# Fitting a minibinder to a loop and its neighboring helices

The site on this target, known simply as a cytoplasmic protein, posed a mixed chemical problem. An N-terminal loop offered greasy side chains and a backbone able to form hydrogen bonds, while the adjoining helices set hydrophobic residues beside charged ones. A binder had to cover nonpolar surface without leaving buried polar groups unpaired.

Target sequence: MGLPFMNIQDAVLALFREEIPGYLDKHWQTVPLTLDSDLFDVPGDDLSDALQRFEICFNVDLSVVDWSKYFPWENTPVATKWFGPSRKDVEATRQPLTIKMFAESARAGKWLYD

Starting 70-residue minibinder: SAEEYLERRLPGIRVYIMEKDPEENGRSLLIFFNRKNGPLVIVDLQGRRPEDLSEEELEEIVEKVRPELQ

None of these binders was made or assayed; all structures and outcomes were computed. Each mutant was built on and compared with the best design so far, called the incumbent. Residues belong to the binder unless assigned to the target.

## 1. K64L and E68Y

In helix 2, Lys64 hydrogen-bonded to the backbone of target Leu3, and both it and Glu68 lay against target Phe5. In the model, K64L with E68Y appeared to impair binding severely. No reliable pose emerged. Leucine cannot make lysine's hydrogen bond, which may explain part of the loss.

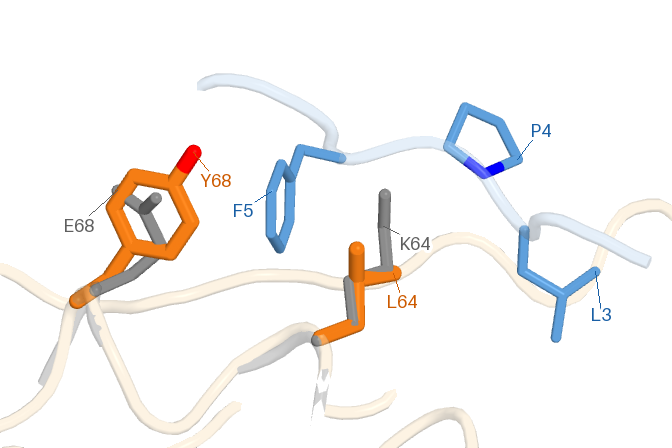
K64L and E68Y on the earlier pose, with old side chains gray, new ones orange, and target Leu3, Pro4 and Phe5 blue. These views use one predicted model apiece and draw its polar contacts as dashes; some don't hold up in repeat predictions, and the text doesn't count them.

## 2. Q46P and K64A

Gln46 in strand 3 rested on target Pro4, near Lys64's bond to target Leu3. Given Q46P and K64A, the binder was predicted to bind far less strongly. It could not be placed with confidence; either a proline-distorted strand or the missing lysine could have been responsible.

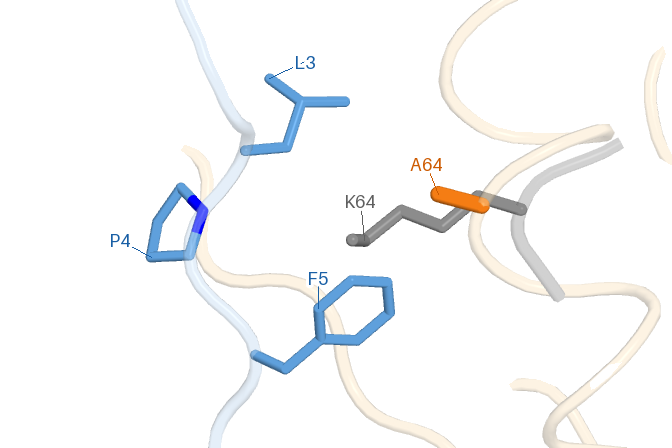
K64A beside target Leu3, Pro4 and Phe5.

## 3. R48L and E60F

Arg48 in a loop and Glu60 in helix 2 only grazed target Met1. When R48L and E60F were tried, modelled binding dropped. The pose was uncertain, and such marginal starting contacts did not explain the loss.

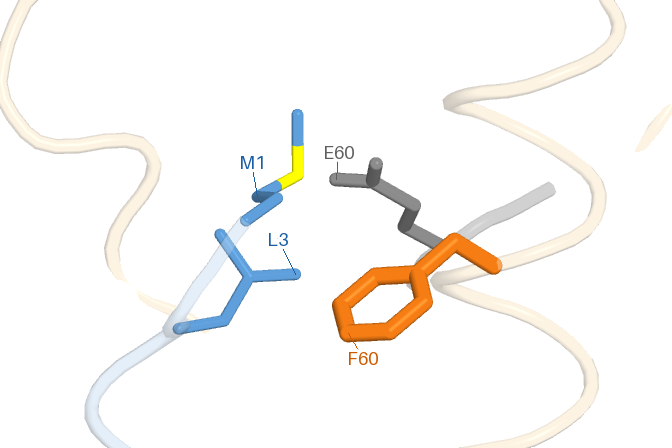
E60F near target Met1 and Leu3.

## 4. L40P

Leu40, in the loop before strand 3, sat against target Ile8 and Phe58. L40P registered a gain in predicted affinity and became the incumbent. Proline kept both contacts, and Asn34 gained a hydrogen bond to the backbone of target Ile56, although some other contacts lapsed. The rigid ring may have held the loop in a shape suited to binding.

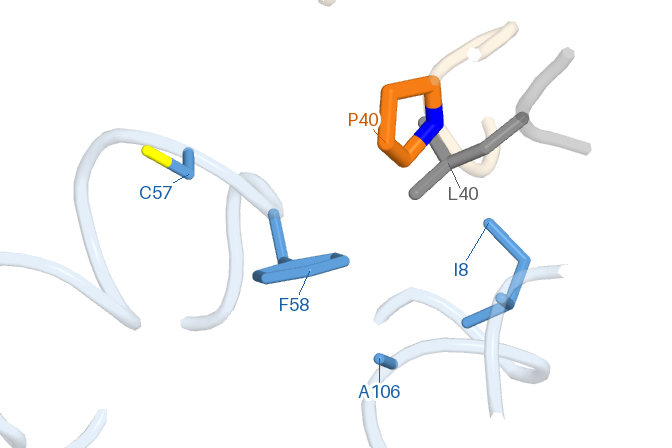
L40P among target Ile8, Cys57, Phe58 and Ala106.

## 5. Y16V and P22R

In strand 1, Tyr16 touched target Ile56 and Pro22 touched target Glu18. With Y16V and P22R, computed affinity increased over the incumbent's, and both were carried forward. In a shifted pose, Val16 met target Cys57, Met18 reached target Cys57 and Phe58, and Arg22 had no steady partner. The strand perhaps seated better, but neither mutation could be credited alone.

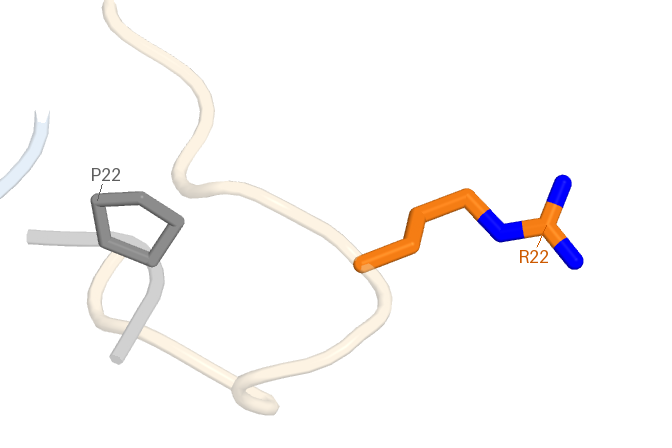
P22R, with the old binder laid onto the new pose and no target residue close enough to draw.

## 6. D44H and E68F

Asp44 in strand 3 shared a backbone hydrogen bond with target Pro4 and touched target Pro4 and Met6; Glu68 leaned on target Phe5. The predicted effect of D44H with E68F was strongly unfavorable. The backbone bond and most local packing survived, but the pose moved, separating Met18 from target Cys57 and Phe58 and breaking Asp21's bond to target Glu18. The cost may therefore have arisen across the interface.

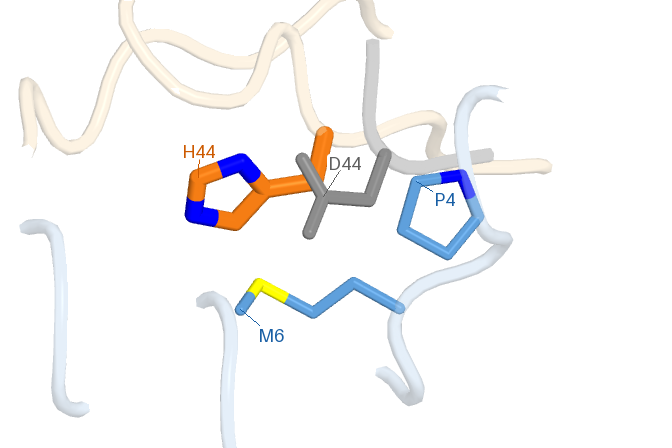
D44H beside target Pro4 and Met6.

## 7. D44I and E57I

Asp44 again lay against target Pro4 and Met6, while Glu57 in helix 2 touched target Met1. D44I with E57I appeared to leave predicted binding about the same, so the incumbent stayed. The pose shifted and Ile57 had no lasting contact, but Ile44 kept aspartate's contacts. The hydrogen bond there ran through the backbone, so the acid itself was probably dispensable.

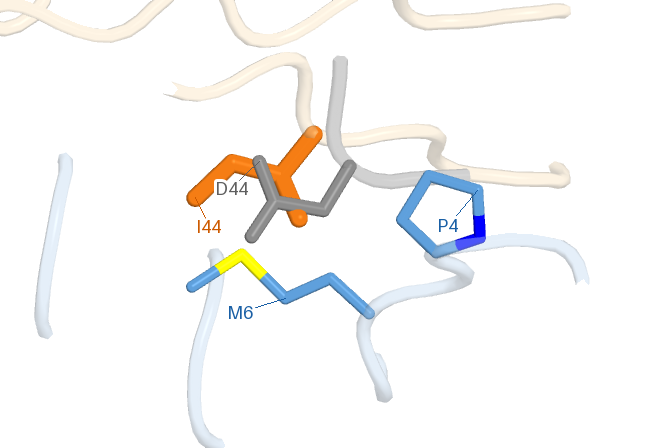
D44I beside target Pro4 and Met6.

## 8. P40W

Pro40 now nestled against target Ile8 and Arg107. Carrying P40W, the binder was expected to bind much less strongly. No dependable pose was found. Since both leucine and proline had fitted here, tryptophan was plausibly too bulky.

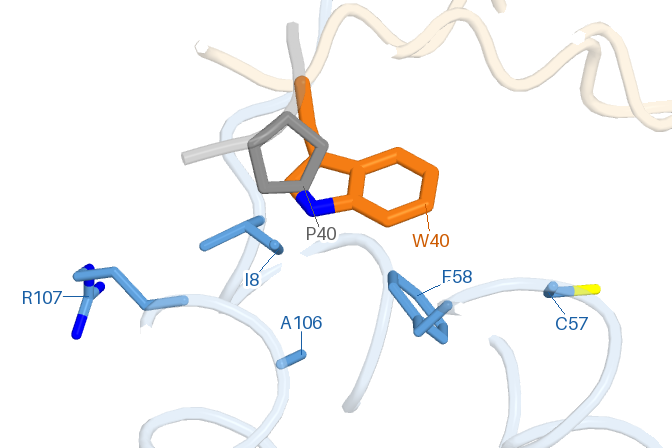
P40W near target Ile8, Phe58 and Arg107.

## 9. K20V and E57W

Lys20 in strand 1 formed a salt bridge with target Glu18, and Glu57 touched target Met1. On trying K20V with E57W, modelled binding rose, and this mutant became the incumbent. Val20 still touched target Glu18, while Trp57 found no stable contact. As the pose shifted, Arg14 and Val16 engaged target Ile56. That reseating may have outweighed the salt bridge, since exposed ion pairs often contribute little, but each mutation's share remained unknown.

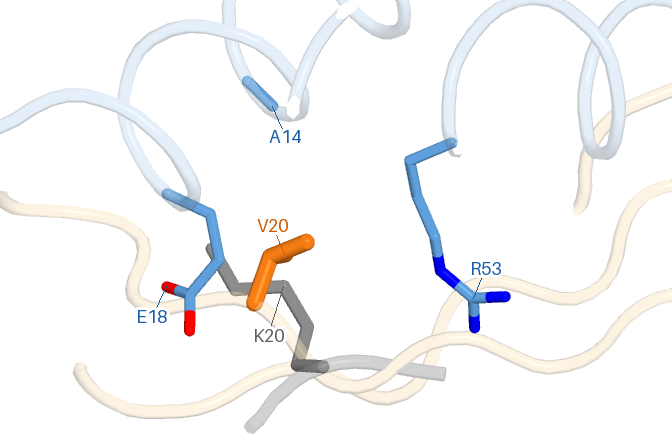
K20V near target Ala14, Glu18 and Arg53.

## 10. F32Y and E68Y

Phe32 in strand 2 pressed against target Cys57 and Phe58, and Glu68 against target Phe5. F32Y with E68Y registered a fall in predicted affinity. Both tyrosines kept those partners, so the contacts did not explain it. One possibility was the cost of burying a hydroxyl at position 32.

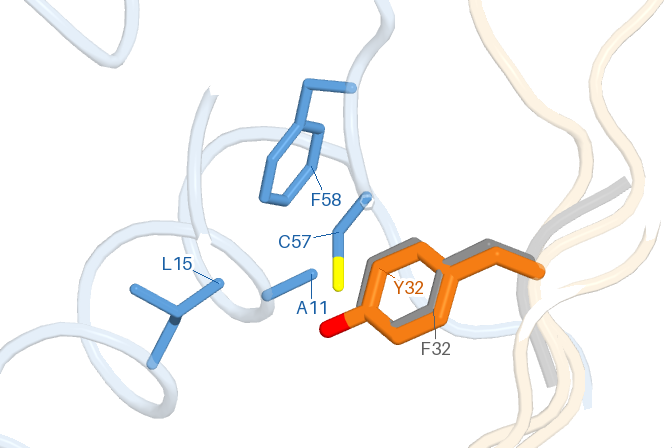
F32Y among target Ala11, Leu15, Cys57 and Phe58.

## 11. M18H and F32L

Met18 in strand 1 spanned target Leu15, Glu18, Glu19 and Arg53, while Phe32 covered target Cys57 and Phe58. With M18H and F32L, computed affinity decreased relative to the incumbent's. His18 hydrogen-bonded to target Glu18 but left target Leu15 and Glu19; Leu32 kept its partners, and Asp21 lost its backbone bond. The new polar contact probably failed to repay poorer packing.

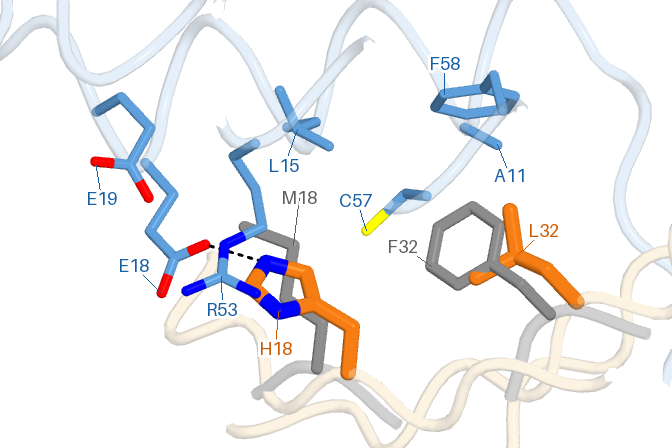
M18H and F32L with target Leu15, Glu18, Arg53, Cys57 and Phe58.

## 12. M18P and K64A

Met18 lay across the target's helices, and Lys64 now bonded to the backbone of target Met1 while touching target Leu3. M18P with K64A was predicted to be highly unfavorable for binding. Pro18 reached only target Cys57, and Ala64 touched target Met1 and Leu3 without a hydrogen bond. Both ends of the interface had likely suffered.

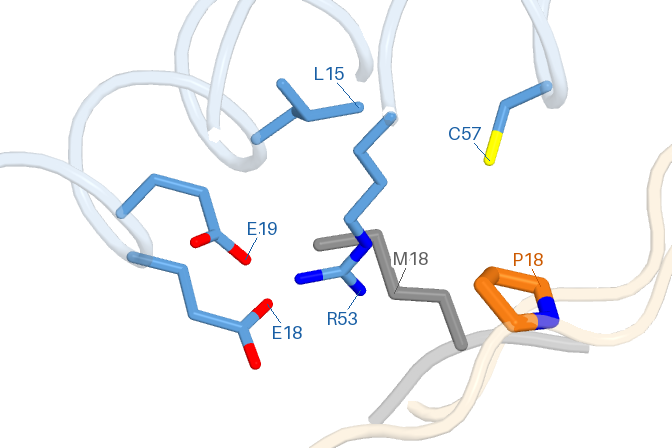
M18P near target Leu15, Glu18, Glu19, Arg53 and Cys57.

## 13. I17A and V43M

Ile17 in strand 1 bonded through its backbone to target Arg53, and Val43 in strand 3 covered target Leu3, Pro4 and Phe5. I17A with V43M appeared to have little effect on modelled binding and was not kept. Ala17 only brushed target Arg53, and Met43 retained only target Phe5. Lys64 traded its hydrogen bond for contact with target Phe5, suggesting that this bond was not essential.

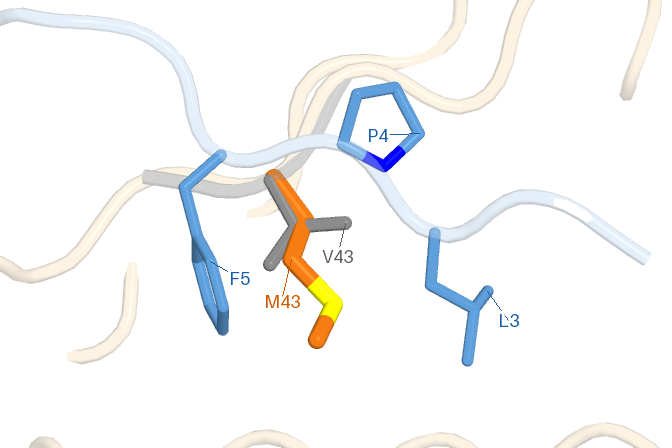
V43M beside target Leu3, Pro4 and Phe5.

## 14. R22P and F32Y

Arg22 skimmed target Met6 and Ala14, while Phe32 sat on target Cys57 and Phe58. With R22P and F32Y, the binder was predicted to bind far more weakly. Pro22 grazed target Glu18, Tyr32 kept its partners, and Met18 lost target Glu19. These small changes hardly accounted for the result; a buried hydroxyl and a proline constraining strand 1 may both have contributed.

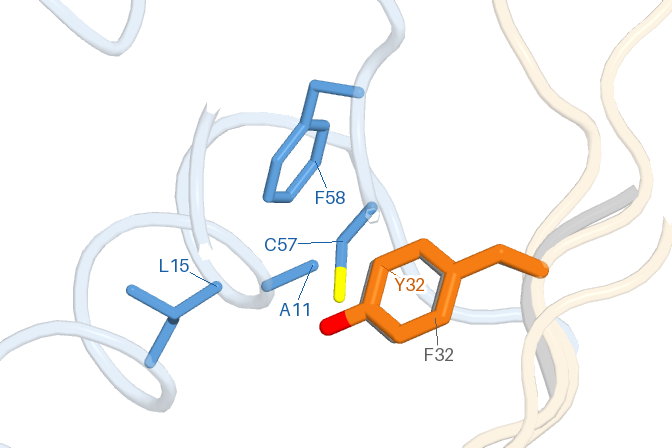
F32Y near target Ala11, Leu15, Cys57 and Phe58.

## 15. K64R and E68R

Lys64 contacted target Met1 and Leu3, and Glu68 target Phe5. When K64R and E68R were tried, modelled binding dropped steeply. No trustworthy pose resulted. Lysine and glutamate one helical turn apart can attract each other, so two arginines may have replaced a stabilizing pair with repulsion.

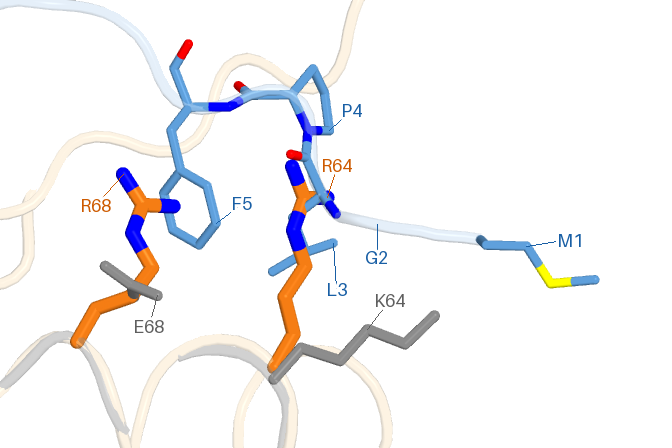
K64R and E68R on the earlier pose, beside target Met1 through Phe5.

## 16. D21S

Asp21 in strand 1 used its backbone to hydrogen-bond to target Glu18. Predicted affinity for D21S came out essentially flat, and the incumbent stayed. Ser21 kept that bond and added another to the same residue. The extra bond perhaps merely replaced one with water.

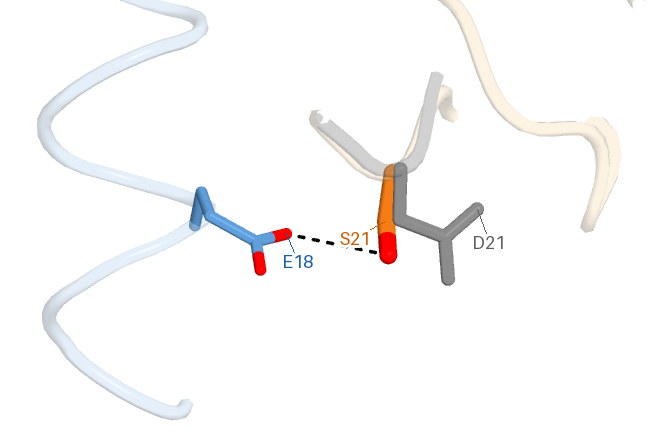
D21S beside target Glu18.

## 17. P39V

Pro39, in the loop before strand 3, rested on target Ile8. With P39V, computed affinity fell below the incumbent's. Val39 only skimmed target Arg107, and the pose shifted, drawing Arg14 and Val16 off target Ile56 although Met18 found new partners. This proline, too, probably helped shape the loop.

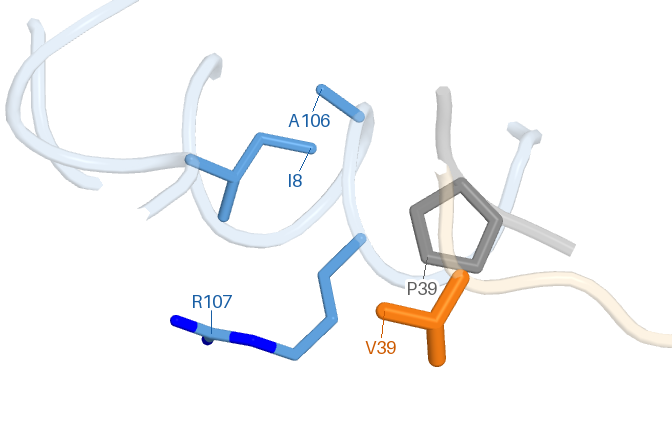
P39V near target Ile8, Ala106 and Arg107.

## 18. R22A and W57F

Arg22 scarcely reached target Met6 and Ala14, and Trp57 had no steady partner. R22A with W57F was predicted to be roughly neutral for binding and was not retained. Ala22 made no lasting contact, while Phe57 settled on target Met1 and Leu3. Packing at the tip of the target's chain may have been worth little.

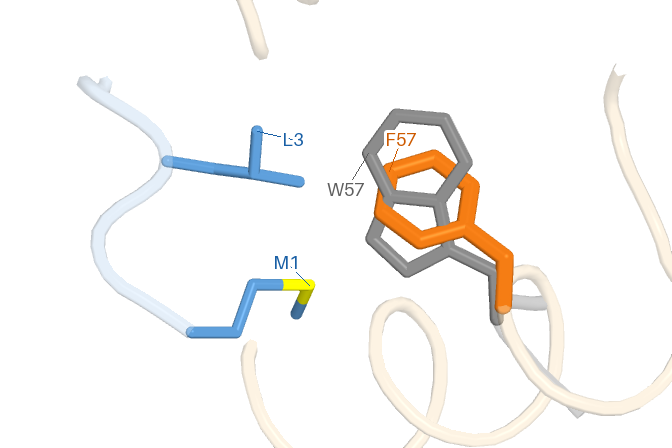
W57F beside target Met1 and Leu3.

## 19. D21F

Asp21 still bonded to target Glu18 through its backbone. D21F appeared to make little difference to predicted binding, and the incumbent stayed. Phe21 preserved the bond, as serine had, suggesting that the side chain mattered little here.

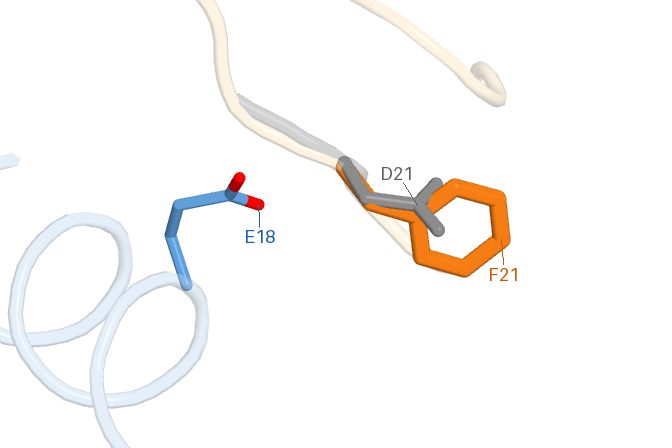
D21F beside target Glu18.

## What the target wanted from a binder

The best design was mutant 9, carrying Y16V, K20V, P22R, L40P and E57W. Its modelled interface was confident, and it was predicted to bind far better than the start.

Final sequence: SAEEYLERRLPGIRVVIMEVDREENGRSLLIFFNRKNGPPVIVDLQGRRPEDLSEEWLEEIVEKVRPELQ

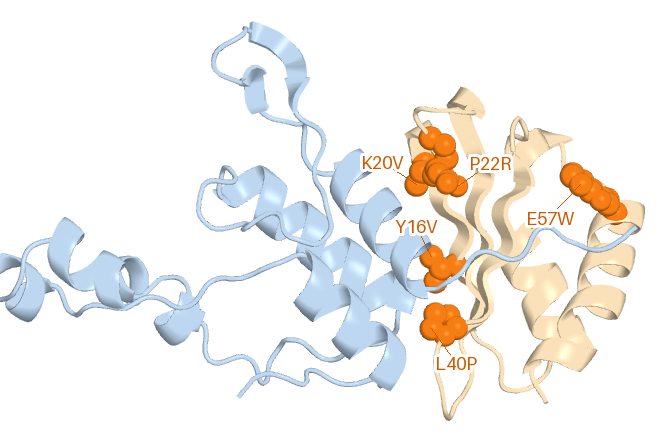
The whole final complex, with the target pale blue, the binder pale orange, and side chains that differ from the start as orange spheres.

The predictions favored backbone pairing surrounded by nonpolar packing. Ile42 and Asp44 paired with the backbone of target Met6 and Pro4, respectively, while Val41 and Val43 covered target Phe5. In the preceding loop, prolines at 39 and 40 did best against target Ile8; valine at 39 and especially tryptophan at 40 were substitutions to avoid.

Against the target's helices, the predictions favored compact valines at 16 and 20, a long, flexible methionine at 18, and phenylalanine at 32. Mutants that replaced Met18, Phe32, Lys64 or Glu68 always fared worse, which argued for keeping all four, including the two charged residues beside the target's greasy loop. These preferences all came from paired mutations, so individual contributions remained inferences.

Position 21 accepted very different side chains, and position 44 tolerated isoleucine in one pair, probably because both bonded through the backbone. Overall, the predictions favored a proline-braced loop and well-seated hydrophobic strands, and gave no dependable reward for an extra aromatic ring or hydrogen bond at the rim.